# Designing a minibinder for an anti-sigma factor antagonist

Our target is an anti-sigma factor antagonist: MSVDRADPDTAVIRVSGDLAYTTASPLHAEIDRALQARPGLLVLDFAGLQFIDSTGLSVIVHAWREGQKSGIVLRLRAVPRFLETILDMTGVTGLLARPVGPGAPVTSEPDGQPTVTA

Our starting binder is: PSEDEQKAIMFGDHREKAIPKLARVKARLAAARADGGVSEAEVRRLEALVRLMEHTVQILLDFFRHYKSKYENA

Backbone model:
Amino acid sequence: MSVDRADPDTAVIRVSGDLAYTTASPLHAEIDRALQARPGLLVLDFAGLQFIDSTGLSVIVHAWREGQKSGIVLRLRAVPRFLETILDMTGVTGLLARPVGPGAPVTSEPDGQPTVTA
Amino acid sequence: PSEDEQKAIMFGDHREKAIPKLARVKARLAAARADGGVSEAEVRRLEALVRLMEHTVQILLDFFRHYKSKYENA
């Protein structure tokens, strides 16, 4: 994981490898540090992400919730297809797609396909 | 209703919706394995998709249990 500040108002954290029970705490700490600097935008870059479990996913939800409390926009970048599937199927896409600004982190695709059954 | 109870309901509902989706993909995999005309690459793709969806159903169960426990212990 790394933090990059190419734009002084944007913090970028690059996440690689596994984001799971044994590896989530360093990312959690990096996110908390980045949020303390009060950037306008926090970007989580997942280009190198190989695996995620419920613990890792909860860190993403944490980042979003804490950013909202602080007026910091969270954006997910380079989301691999497997993570996009997980976000959609779990409904986390809907949580993250709150009306907080441009560049919503993922598409807001409703999962509850209505069936016409009597 | 607490925020924790609302999340437990949401993740439980998403899990219930995900289970039949997983069953359909498993049926497609079984059909592809039985059909000698389906490429090895397509079979591997379906296998990977099944593993991903099973993993996601487990994530949903973990979140459901987590939030249910929190509001029942509050």

Every structure and effect on binding here comes from computer prediction, and none is measured.

## 1. Gly37 to Asp and Ile59 to Met

We begin with two binder changes, Gly37 to Asp and Ile59 to Met, and the design is predicted to bind far worse. Loop position 37 has no lasting target contact either way. Met59 keeps isoleucine's contacts and adds target Ile52 and Leu57, but binder His55 loses target Phe51. Perhaps methionine crowds its neighbours, though either change could be responsible. The starting design remains our parent.

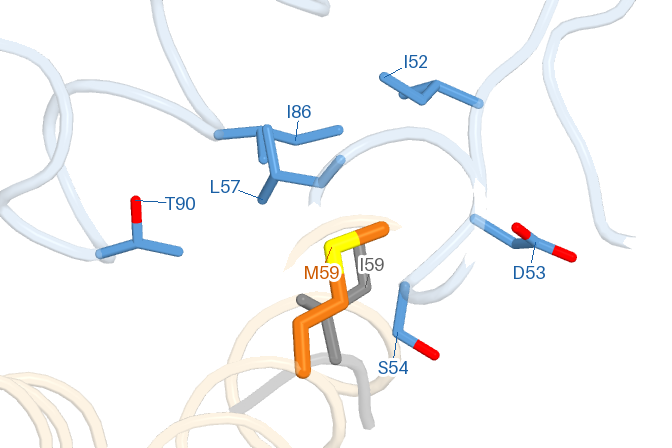
Ile59 to Met, with the old side chain gray, the new one orange and target residues, including Ile52, Leu57 and Ile86, blue. Here and below, any dashes link polar atoms that lie close in one sampled model; a bond that most other predictions lack is treated as absent in the text.

## 2. His14 to Asn

His14 to Asn is expected to make a stronger binder. On the first helix, histidine rests against target Thr90 and Gly91. Asparagine stays against Thr90 and hydrogen bonds to its backbone, suggesting that an amide fits here better than a ring. This becomes the parent.

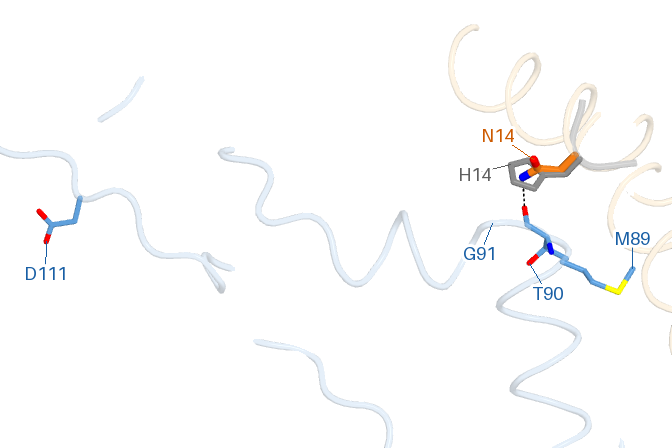
His14 to Asn beside target Met89, Thr90 and Gly91.

## 3. Lys7 to Leu

With Lys7 to Leu, the design is predicted to bind better. Both side chains touch target Leu95, but lysine puts a positive charge beside target Arg65, and leucine presumably relieves that repulsion. The binder also shifts, and its Asp4 gains a salt bridge to Arg65. We carry Leu7 forward.

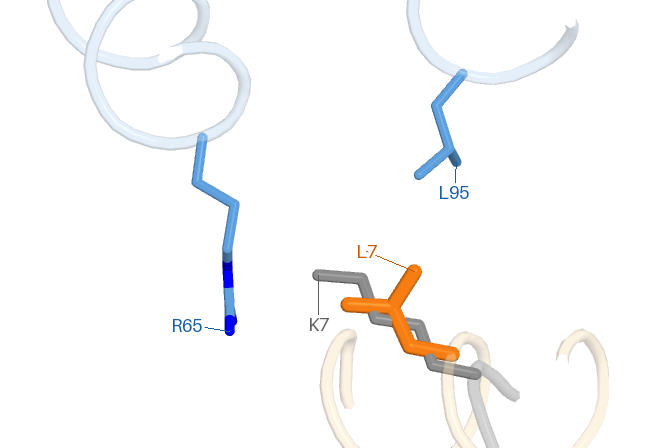
Lys7 to Leu beside target Arg65 and Leu95.

## 4. Glu3 to Ala and Tyr67 to Ser

Now take Glu3 to Ala with Tyr67 to Ser: by the model, this design is far less likely to bind. Alanine gives up packing against target Trp64 and a salt bridge to Arg65, while serine loses tyrosine's glancing contacts with target Val61 and Arg65. The binder shifts too. We cannot separate the two effects, and keep neither change.

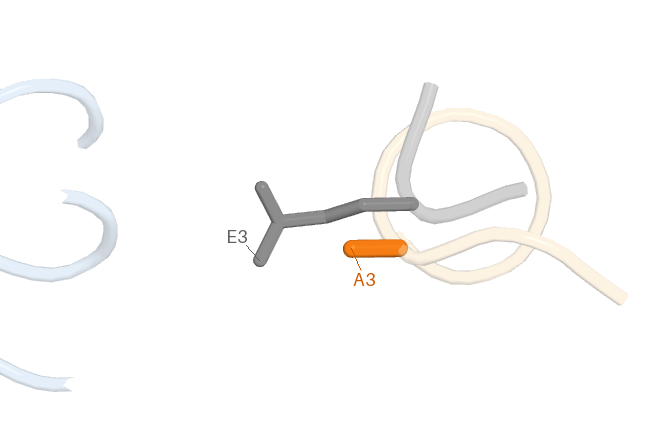
Glu3 to Ala, with the old binder overlaid on the new pose and no target residue near enough to draw.

## 5. Gly12 to Arg

Gly12 to Arg leaves predicted binding about the same. Neither residue holds a target contact from this spot on the first helix, so the added charge seems to have no partner. We keep the parent.

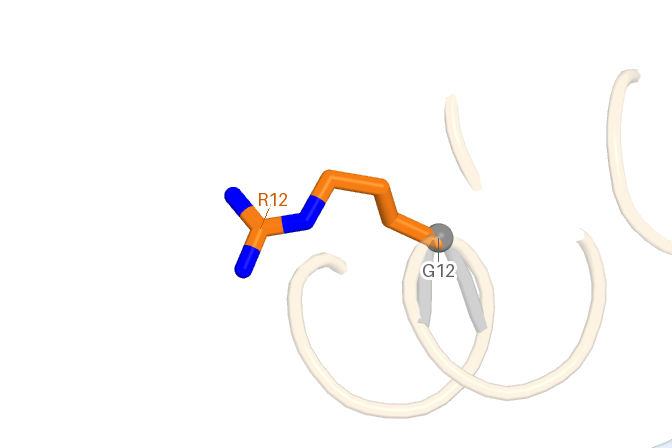
Gly12 to Arg, with the old binder superimposed on the new pose and no target residue within drawing range.

## 6. Asn14 to Tyr

A much weaker binder is expected from Asn14 to Tyr. The packing and backbone hydrogen bond with target Thr90 disappear, and the binder sits differently altogether. The large ring probably cannot fit where the amide does, so Asn14 stays.

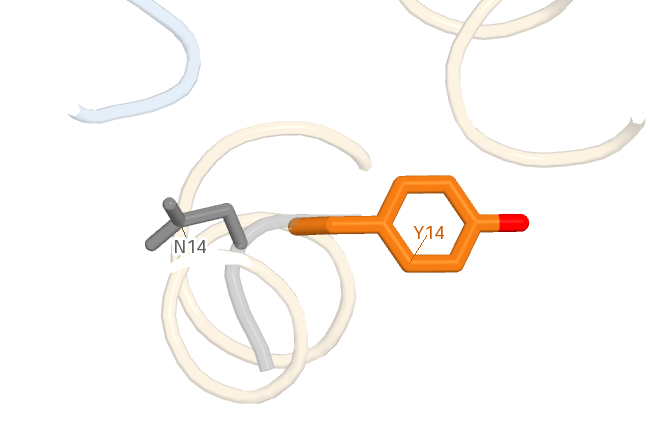
Asn14 to Tyr, with the old binder laid over the new pose and no target residue close enough to show.

## 7. Lys70 to Ile

After Lys70 to Ile, the design is predicted to bind about as well as the parent, which we retain. This change, late in the second helix, removes another positive charge near target Arg65. Apparently, like charges are not equally costly everywhere.

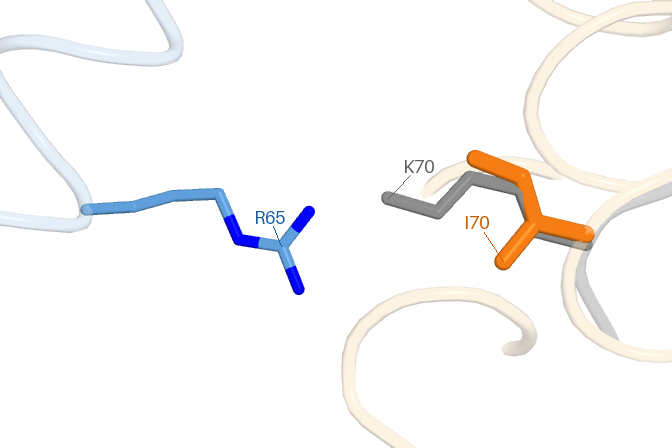
Lys70 to Ile near target Arg65.

## 8. Gly12 to Arg and Met53 to Ala

Combine Gly12 to Arg with Met53 to Ala, and the design is predicted to bind worse. Alanine loses methionine's hydrophobic contact with target Met89, and binder Thr56 loses target Ile86. Since Arg12 alone makes little difference, shortening residue 53 is the likely cause. The parent stands.

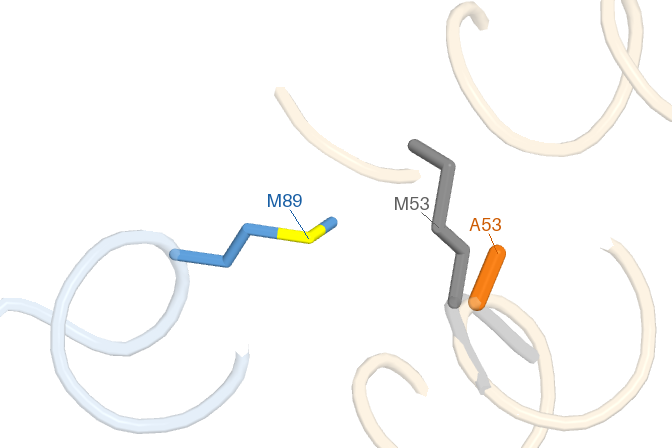
Met53 to Ala beside target Met89.

## 9. Glu3 to Tyr

Glu3 to Tyr makes binding less likely, by the model. Tyrosine still leans on target Arg65, but it cannot form the salt bridge and no longer touches target Trp64. That argues for a negative charge here, and we keep glutamate.

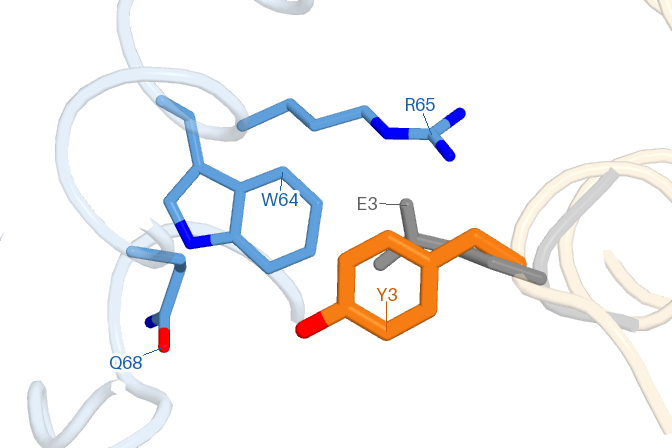
Glu3 to Tyr with target Trp64, Arg65 and Gln68.

## 10. Asp4 to Glu

Asp4 to Glu is expected to give a binder of similar strength. Either acid forms the salt bridge with target Arg65, so charge seems to matter more than length. We stay with the parent.

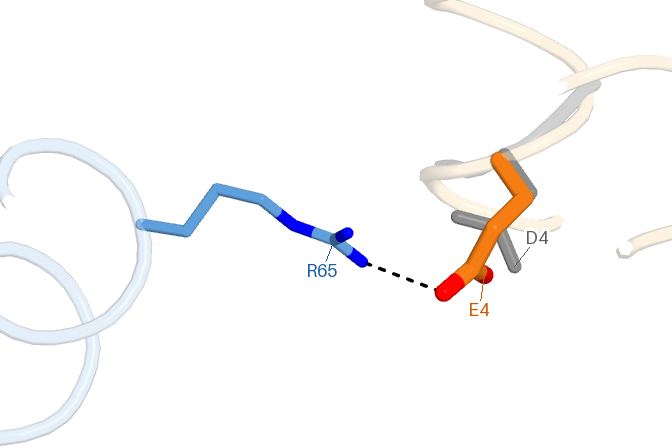
Asp4 to Glu beside target Arg65.

## 11. Asn14 to Gln and Ala27 to Arg

Together, Asn14 to Gln and Ala27 to Arg hardly alter predicted binding. Glutamine lies against target Thr90 and Gly91 without asparagine's hydrogen bond, so that bond may be dispensable. Binder position 27 has no stable contact before or after. Neither change goes forward.

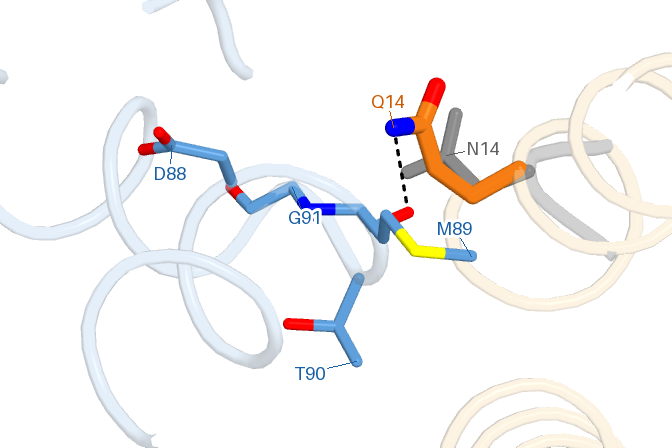
Asn14 to Gln near target Thr90 and Gly91, with the old binder overlaid on the new pose.

## 12. Ile59 to Val

Trimming Ile59 to Val is expected to give a weaker binder. From the second helix, valine keeps target Ser54 but trades Asp53 for Leu57. One carbon smaller, it may fill this space less well. We hold on to isoleucine.

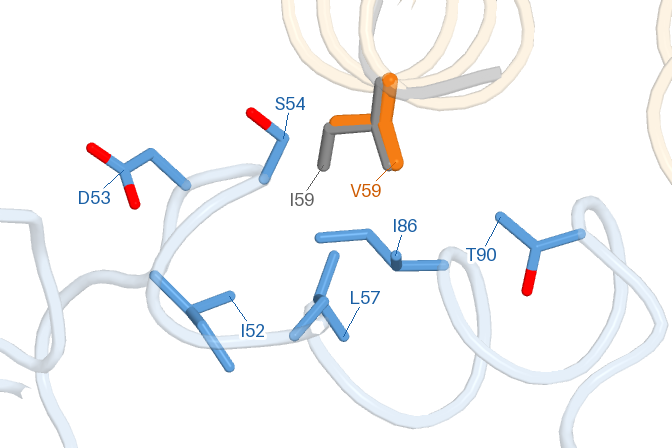
Ile59 to Val among target Asp53, Ser54, Leu57 and Ile86.

## 13. Phe11 to Ile

Change Phe11 to Ile, and the design is predicted to bind much worse. The ring on the first helix nestles against target Thr90 and Val92, whereas isoleucine holds neither. The binder shifts, losing contacts on both helices. Hydrophobicity without the ring's reach seems insufficient, so Phe11 remains.

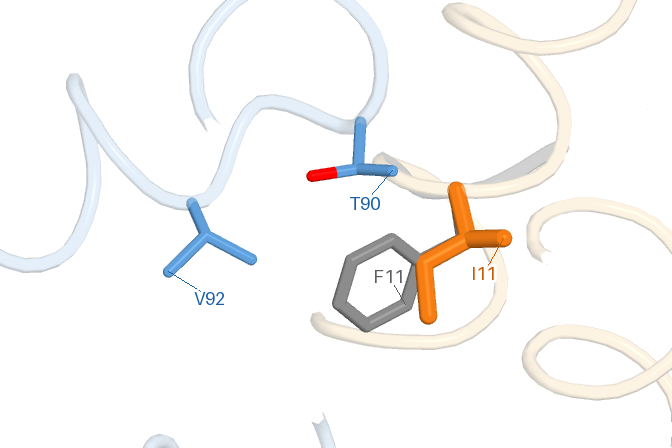
Phe11 to Ile beside target Thr90 and Val92.

## 14. His55 to Asn and Ile59 to Gln

By the model, His55 to Asn with Ile59 to Gln is far less likely to bind. Histidine touches target Phe51 and Asp53 and hydrogen bonds to the Ile52 backbone; asparagine loses this whole grip on the loop. Glutamine still meets target Asp53 and Ser54, but makes a hydrophobic position polar. Either change could hurt, and we drop both.

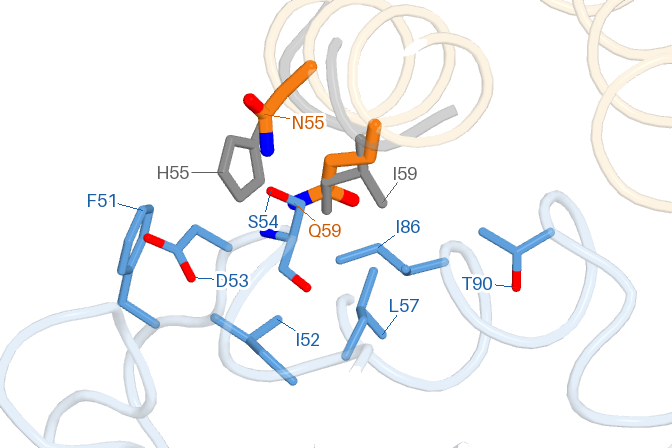
His55 to Asn and Ile59 to Gln with target Phe51, Ile52, Asp53 and Ser54.

## 15. Phe63 to Leu and Tyr71 to Ala

Next come Phe63 to Leu and Tyr71 to Ala, and this design is predicted to bind better. Leucine keeps target Ser54 and Leu57 while releasing Ser58 and Val61. Binder Tyr67 now settles against Val61, and binder Ile59 regains target Ile86, although binder Asp62 loses its hydrogen bond to Ser54.

The smaller leucine may let the helix seat more comfortably. Position 71 has no lasting contact, but we cannot exclude its contribution. Both changes enter the parent.

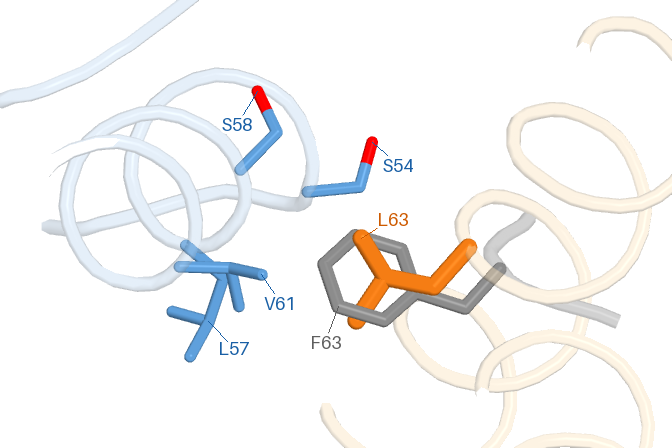
Phe63 to Leu with target Ser54, Leu57, Ser58 and Val61.

## 16. Lys7's successor Leu7 to Thr, and Asp13 to Met

Leu7 to Thr plus Asp13 to Met is about equally likely to bind, by the model. Threonine exchanges packing against target Arg65 and Leu95 for a hydrogen bond to Arg65, plausibly an even trade. Binder position 13 has no steady partner either way. The parent is unchanged.

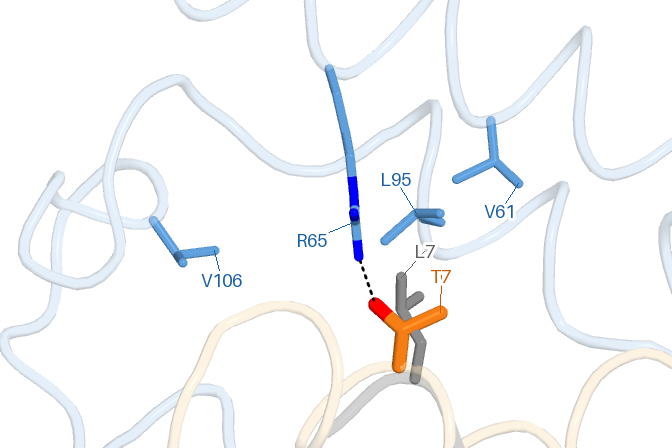
Leu7 to Thr near target Val61, Arg65 and Leu95.

## 17. Asn14 to Gln and His66 to Tyr

With Asn14 to Gln and His66 to Tyr, expected strength stays level. This time glutamine hydrogen bonds to the backbone of target Met89, perhaps replacing the bond to Thr90. Either ring at binder position 66 only grazes target Ser58. We adopt neither change.

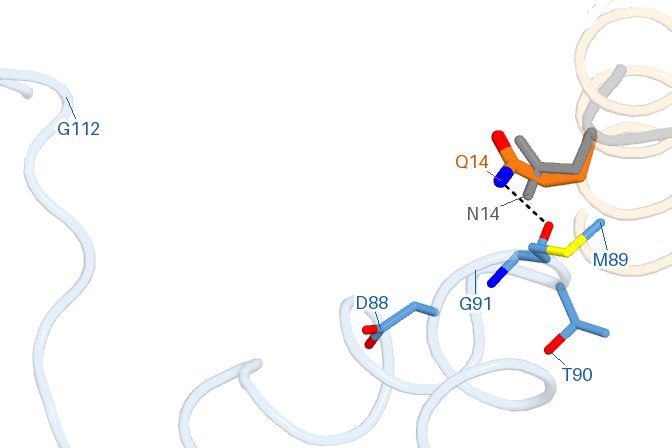
Asn14 to Gln beside target Met89, Thr90 and Gly91.

## 18. Met10 to Phe

The Met10 to Phe design is predicted to bind much like the parent. Both side chains cover target Gly91 and Leu95, suggesting room for either hydrophobic shape. Some contacts elsewhere lapse, including binder Asn14's hydrogen bond, without evident cost. We keep methionine.

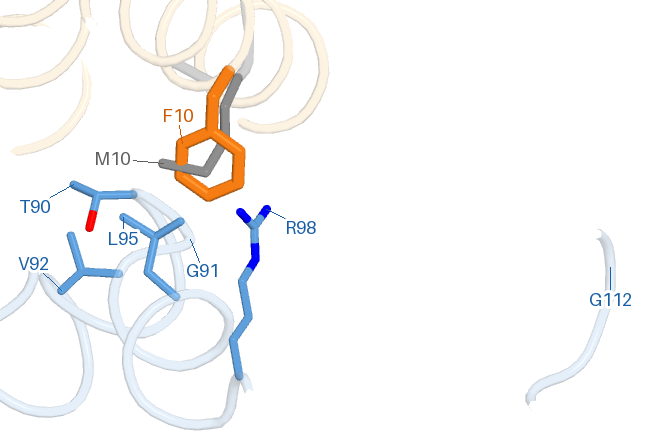
Met10 to Phe near target Gly91, Val92 and Leu95.

## 19. Gln6 to Leu

Gln6 to Leu makes little difference to expected binding. Neither residue engages the target consistently, which may explain why polarity matters so little here. The parent stays.

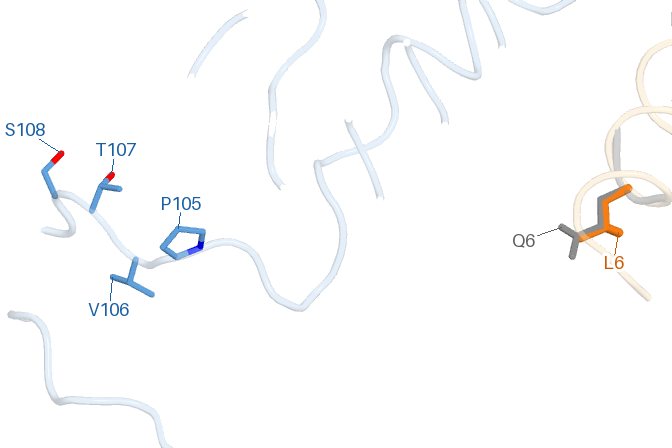
Gln6 to Leu with target Pro105, Val106, Thr107 and Ser108.

## What the predictions favor

Our best is design 15, carrying Lys7 to Leu, His14 to Asn, Phe63 to Leu and Tyr71 to Ala. It is predicted to bind far better than the start, with a confidently modelled interface.

Its sequence is: PSEDEQLAIMFGDNREKAIPKLARVKARLAAARADGGVSEAEVRRLEALVRLMEHTVQILLDLFRHYKSKAENA

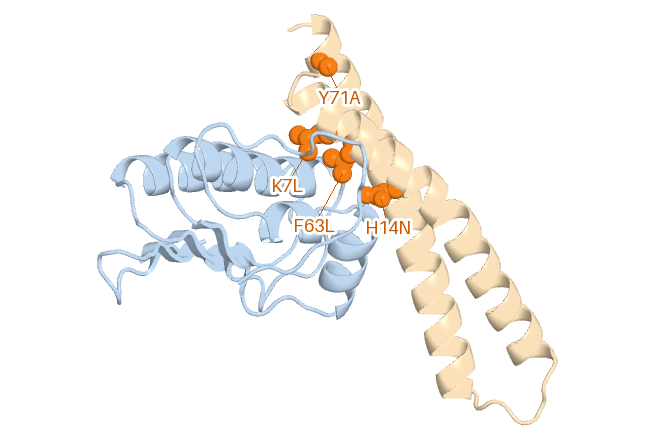
The final complex, with the target pale blue, the binder pale orange and side chains differing from the start as orange spheres.

So what does this target want? On the binder's first helix, the predictions favor acids at positions 3 and 4, facing target Arg65, and an uncharged residue at 7. They favor phenylalanine at 11 and an amide at 14, both against target Thr90, while position 10 accepts methionine or phenylalanine.

On the second helix, they favor methionine at 53 against target Met89, and isoleucine at 59. Histidine at 55 against the target's loop and leucine at 63 beside target Leu57 also look preferable, though that evidence comes from paired changes.

By these predictions, we should avoid lysine at binder position 7, a bulky ring at 14, losing the acid at 3, and shrinking the side chains at 11, 53 or 59.